The target is the bacterial endoribonuclease YbeY.

Target sequence: MISVLIKRPFSKLVSRSVIKDTANRSIEFLIGADKFDLTIVIGSDKLLQALNIQYLGIDKPTDVLSFASKEIDPDTGIVNLGDIIISYQTAEKQALEAGHLTINEIRLLLIHGVLHLLGYDHFSTAEKEIMWKKQKALLDFQNIQINRIAGDCEFHD

Starting minibinder sequence: SKLYKEAEDFLDELQSIDKSTVTKEQAKEWVDRFVDLYKKAQEAESAKLGSKAVLFNIKKILRNILKQLIKILDALDDN

All structures and binding effects described here are inferred by computation, and none has been observed experimentally.

The first step, F56Y in helix 3 of the binder, leaves predicted affinity about the same. The starting design has no reliable placement on the target, so there are no earlier contacts to compare. The tyrosine lies against target E71, I72, D73 and P74 and hydrogen-bonds to D73, but this brings no clear advantage. The starting design remains the parent, the best design so far and the basis for the next swap.

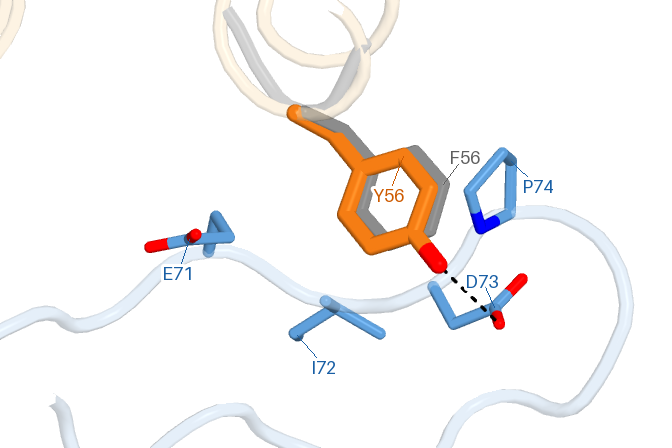
Binder swap F56Y near target E71, I72, D73 and P74, with the old binder laid onto the new pose, the old side chain gray, the new one orange and target residues blue. Here and below, any dashes link polar atoms that lie close in one sampled model; a bond that most other predictions lack is treated as absent in the text.

D77E, near the end of helix 3, also ranks about level with the parent. The glutamate touches target K7 and K46, forming a salt bridge with K7 and a hydrogen bond to target S44. These polar contacts seem insufficient to improve a binder that lacks a settled pose, and the swap is not kept.

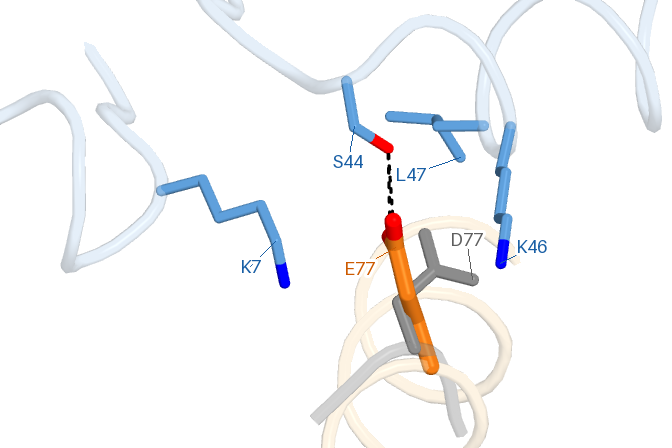
Binder swap D77E beside target K7, S44, K46 and L47.

R63Y, in the middle of helix 3, is predicted to impair binding. A flexible, positively charged side chain gives way to a neutral aromatic one, but neither design docks convincingly, so contacts cannot explain the decline.

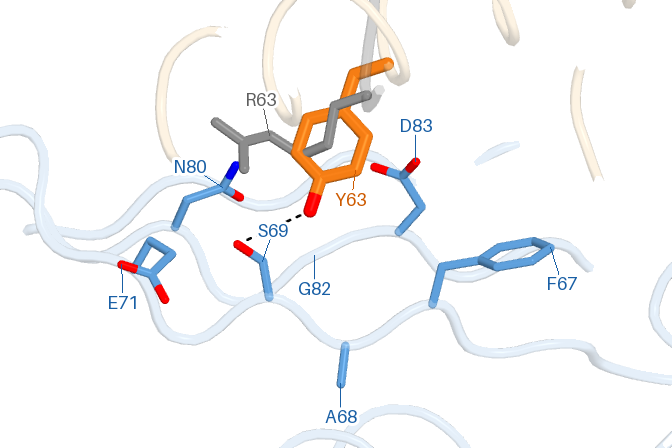
Binder swap R63Y with target residues including F67, E71, G82 and D83.

With L73K, on the same helix, predicted affinity is lower. The swap puts a charge in place of a hydrophobic side chain. The pose remains uncertain, so no particular target contact can be blamed, and the parent is unchanged.

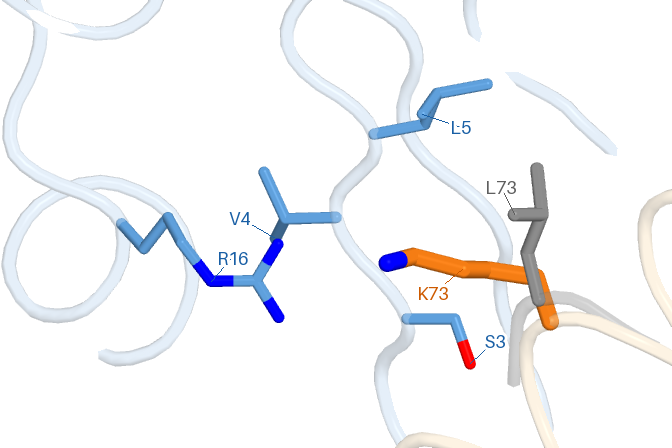
Binder swap L73K near target S3, V4, L5 and R16, with the old binder laid onto the new pose.

The neighbouring swap D74W is predicted to improve binding greatly. Where the parent has no defined binding mode, the tryptophan rests on target L5, I6, K7 and V41. A large indole ring suits these mostly hydrophobic strand residues, whereas an aspartate would be costly to bury among them. It probably acts as an anchor that settles the binder in one place, and this design becomes the parent.

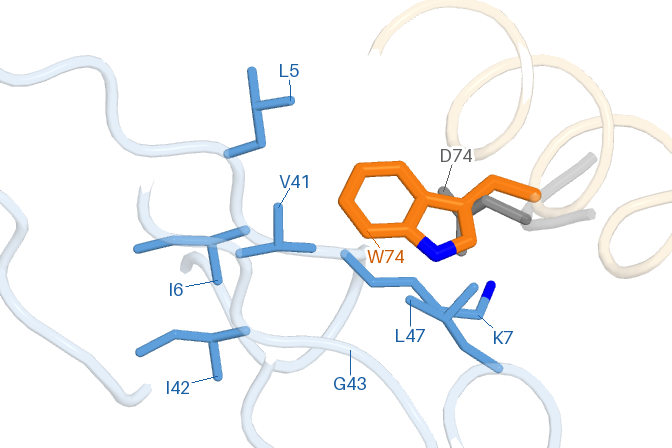
Binder swap D74W among target L5, I6, K7, V41, I42, G43 and L47.

K40R, in helix 2, is predicted to be harmless but brings no gain. Both side chains are positively charged, and neither makes lasting contact with the target. Elsewhere, binder R63 loses its contact with target D37 at no evident cost. The parent keeps its lysine.

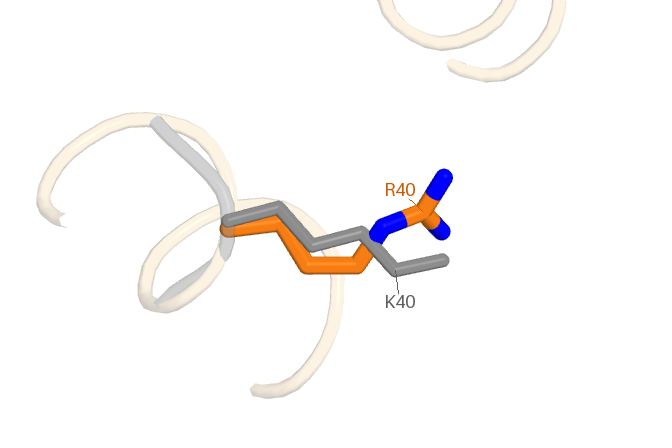
Binder swap K40R, with no target residue close enough to be drawn.

F56Y, now made alongside binder W74, ranks about the same as the parent. The phenylalanine already covers target E71, I72, D73 and N80, and the tyrosine keeps all but N80. The salt bridge from binder K59 to target E71 also disappears. The added hydroxyl appears to offer nothing here, and the swap is dropped.

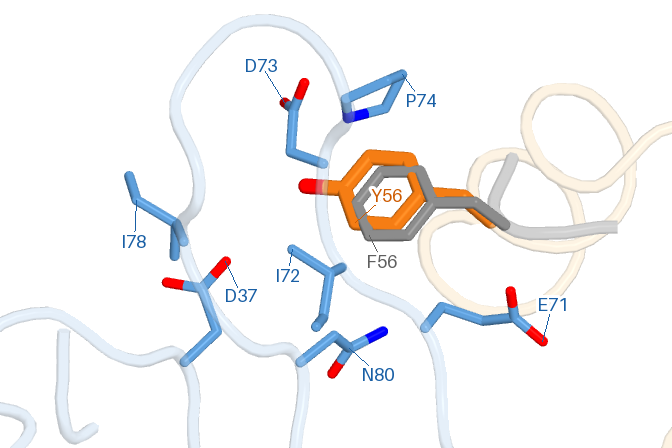
Binder swap F56Y with target residues including E71, I72, D73 and N80.

When D77E is repeated on this parent, predicted affinity is higher. The aspartate touches target K7 and forms a salt bridge with target K46. The glutamate gives up that bridge but lies against both lysines and hydrogen-bonds to target S44, while binder L73 gains contact with target L47. The extra methylene plausibly supplies useful reach while keeping a negative charge near a basic patch. Since the same swap is neutral in the starting design, its value seems to depend on an anchored helix. It is carried forward.

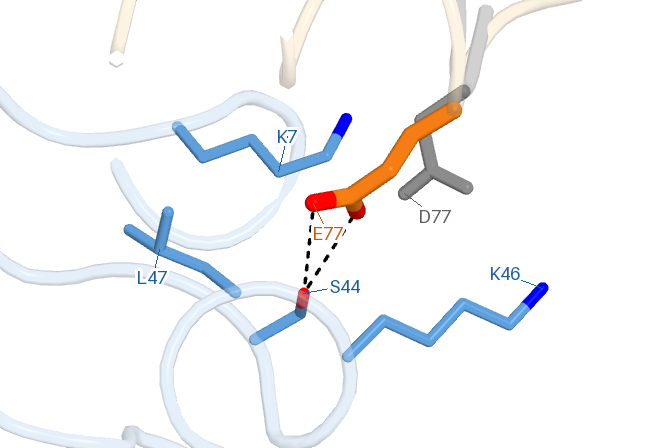
Binder swap D77E and target residues K7, S44, K46 and L47.

F34A, in helix 2, is predicted to be harmful. The phenylalanine packs against target F67, whereas the alanine only grazes target Y55. Binder Y38 and K59 also lose their hydrogen bonds to the backbone of target A68 and S69, respectively, which suggests that the ring helps seat this part of the interface. New polar links from binder R63, K67 and E77 do not compensate, and the phenylalanine stays.

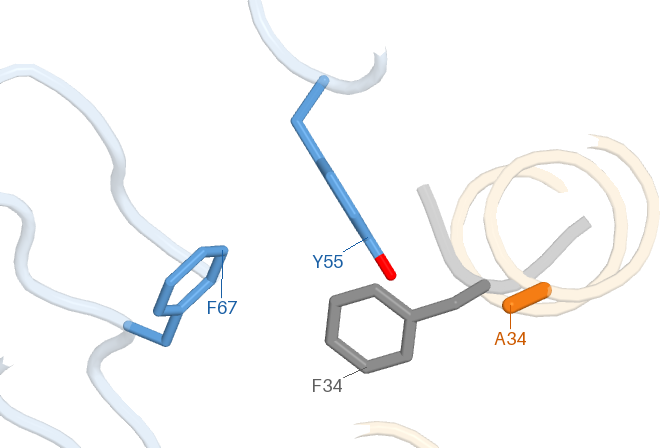
Binder swap F34A near target Y55 and F67.

The double swap V31N+F56W ranks lower than the parent. In helix 2, the valine's contact with target Q54 gives way to an asparagine that touches target L51 and hydrogen-bonds to the backbone of target A50. In helix 3, the tryptophan keeps the contacts with target E71 through P74 and adds a hydrogen bond to the I72 backbone. Meanwhile, binder V35 and Y38 lose contact with target Q54 and Y55, respectively. The lost packing may outweigh the new hydrogen bonds, but neither swap can be singled out, and both are discarded.

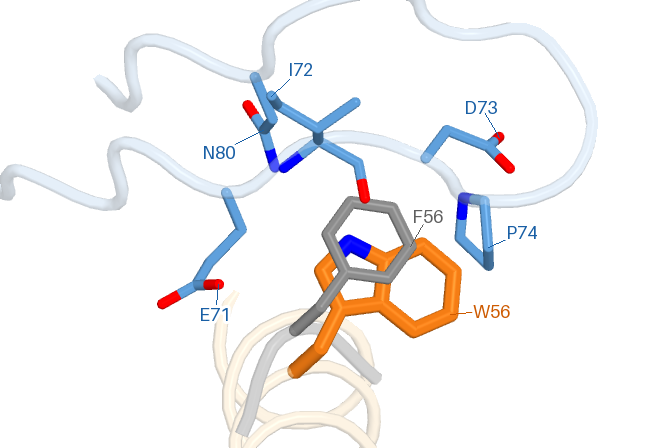
Binder swap F56W, from V31N+F56W, beside target E71, I72, D73, P74 and N80.

E77M is predicted to impair binding. Methionine touches target K46 and L47 but gives up the glutamate's contact with target K7 and its hydrogen bond to target S44. Length alone therefore seems insufficient: this site appears to favor reach combined with a charged, hydrogen-bonding tip. The glutamate is retained.

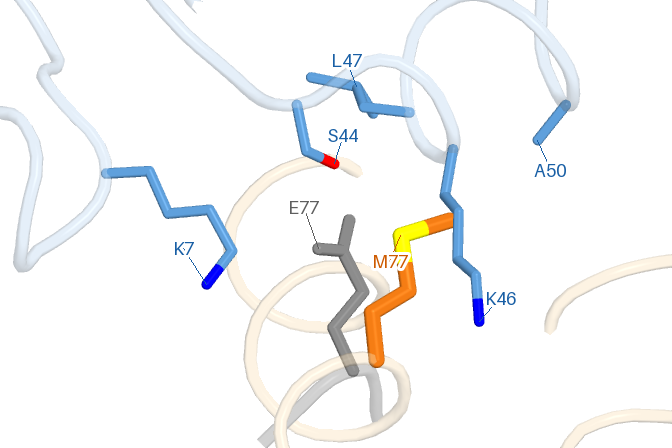
Binder swap E77M among target K7, S44, K46, L47 and A50.

D32I, in helix 2, is predicted to be helpful. The aspartate touches and hydrogen-bonds to target Q54, while the isoleucine sits against target I53 instead. Binder V31 and L73 both gain contact with target L51. Burying hydrophobic surface is probably worth more here than a hydrogen bond for which water can compete. This design becomes the parent.

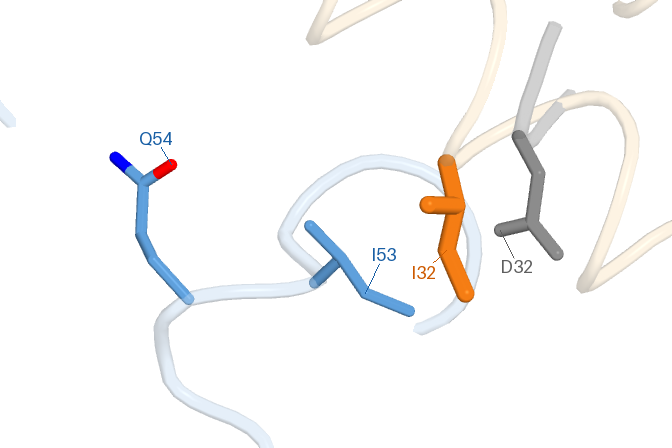
Binder swap D32I next to target I53 and Q54.

With I70A+E77N, both in helix 3, predicted affinity is far lower. The isoleucine fits against target V41 and L47, but the alanine only brushes these and target L5. The shorter, neutral asparagine keeps contact with target K46 while losing K7 and the hydrogen bond to S44. Other contacts shift too: binder K59 and R63 lose hydrogen bonds to target S69 and T39, respectively, and gains such as a salt bridge from binder R63 to target D37 do not offset the damage. A hydrophobic gap and a weakened polar contact could both contribute, in shares this step cannot separate. Neither swap is kept.

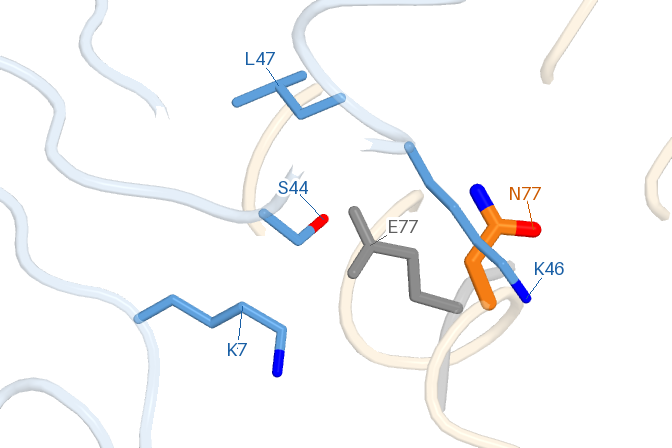
Binder swap E77N, from I70A+E77N, near target K7, S44, K46 and L47.

V35L+A44M, both in helix 2, ranks higher than the parent. The leucine keeps the valine's contact with target I53 and also reaches target F67, whereas binder position 44 has no persistent target contact as either alanine or methionine. Elsewhere, binder L55 now touches target E71, and binder L66 touches target L51. Fuller hydrophobic packing by the leucine is a plausible explanation, but an indirect effect of the methionine cannot be excluded. The two are carried forward together.

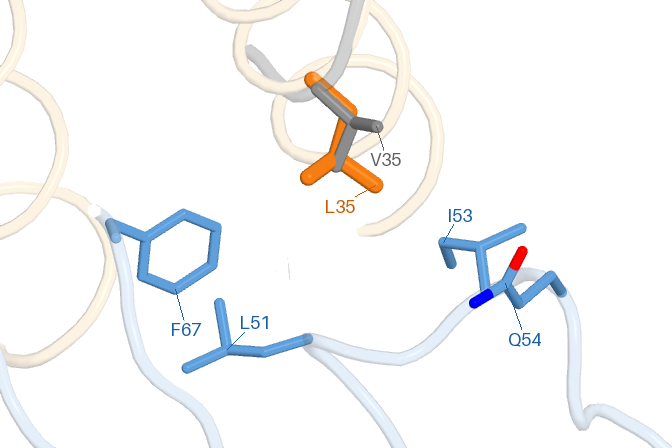
Binder swap V35L, from V35L+A44M, among target L51, I53, Q54 and F67.

K59F, in helix 3, makes little difference to predicted affinity. The lysine lies along target S69 and E71, hydrogen-bonding to the backbone of the former and forming a salt bridge with the latter. Phenylalanine touches both without either polar interaction, and binder L55 loses contact with target E71. Packing by the ring may balance these losses, but the parent stays as it is.

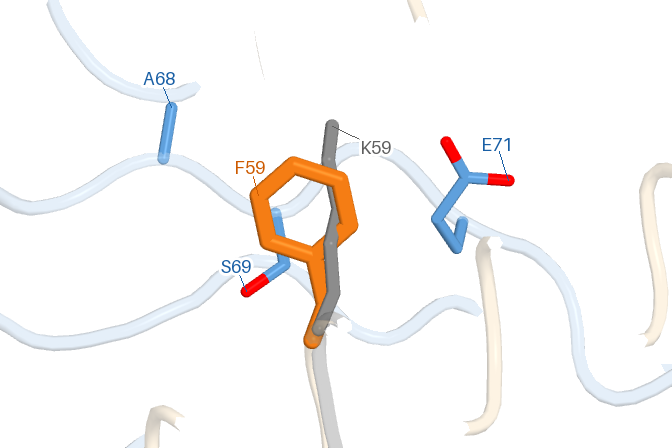
Binder swap K59F beside target A68, S69 and E71.

L69I, also in helix 3, is predicted to be harmless, with no benefit. The leucine has no stable contact with the target, and the isoleucine only skims target L51. Exchanging similar side chains at the margin of the interface would be expected to matter little, and the swap is not adopted.

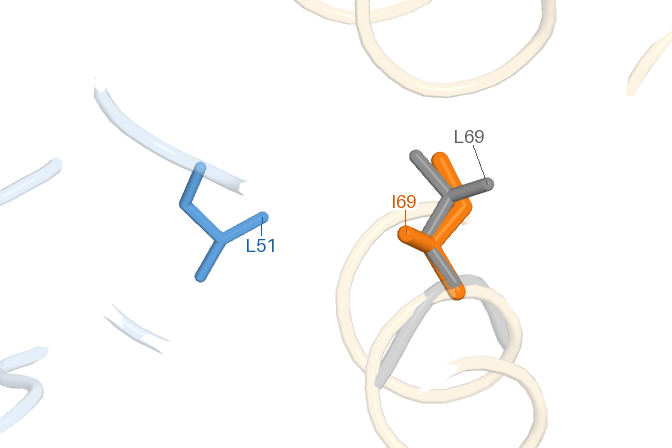
Binder swap L69I near target L51.

Made on the current parent, F56Y once more ranks about the same. Both rings lie across target E71, I72, D73 and P74, and the tyrosine adds a hydrogen bond to D73. That bond may merely repay the cost of taking the hydroxyl out of water, and the phenylalanine remains.

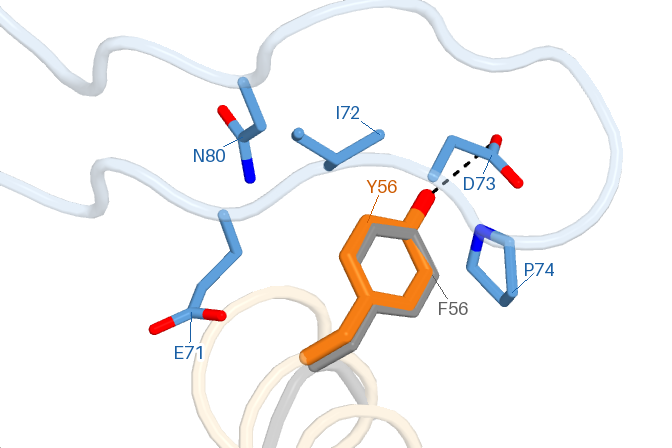
Binder swap F56Y against target E71, I72, D73, P74 and N80.

The best design overall is thus the parent carrying D32I+V35L+A44M+D74W+D77E. It ranks far higher than the starting design, and its interface is predicted with confidence.

Final sequence: SKLYKEAEDFLDELQSIDKSTVTKEQAKEWVIRFLDLYKKAQEMESAKLGSKAVLFNIKKILRNILKQLIKILWALEDN

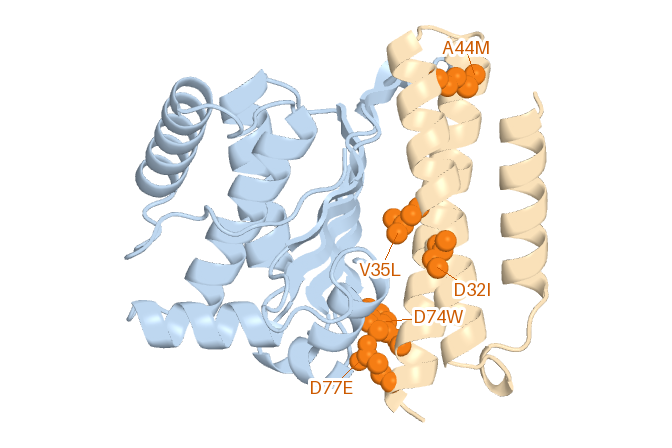
The whole final complex, with the target pale blue, the binder pale orange and the side chains that differ from the start as orange spheres.

Against YbeY, the predictions favor a broad hydrophobic face built from helices 2 and 3. The clearest gain comes from a large aromatic side chain at binder position 74, where tryptophan covers target L5, I6, K7, V41 and L47. Binder L66, I70 and L73 continue this surface, together touching target V41, L47, L51, F67 and I85. On helix 2, the predictions favor aliphatic side chains at positions 31, 32 and 35 and a phenylalanine at 34, facing target L51, I53 and F67, although the evidence for 31 and 35 comes from paired swaps.

Around this face, the preferred residue at binder position 77 is glutamate, which reaches target S44 beside K7 and K46. Binder Y38 and K59 hydrogen-bond to the target backbone at A68 and S69, and binder R63 and D78 form salt bridges with target D83 and K7, respectively, although these contacts are not shown to be essential. Binder position 59 tolerates phenylalanine, and position 56 accepts either phenylalanine or tyrosine against target E71 through P74. The predictions disfavor alanine at binder position 34, methionine at 77, and the pairs I70A+E77N and V31N+F56W, as well as R63Y and L73K in the starting design. In general, they favor preserving and extending hydrophobic packing over trading it for additional hydrogen bonds.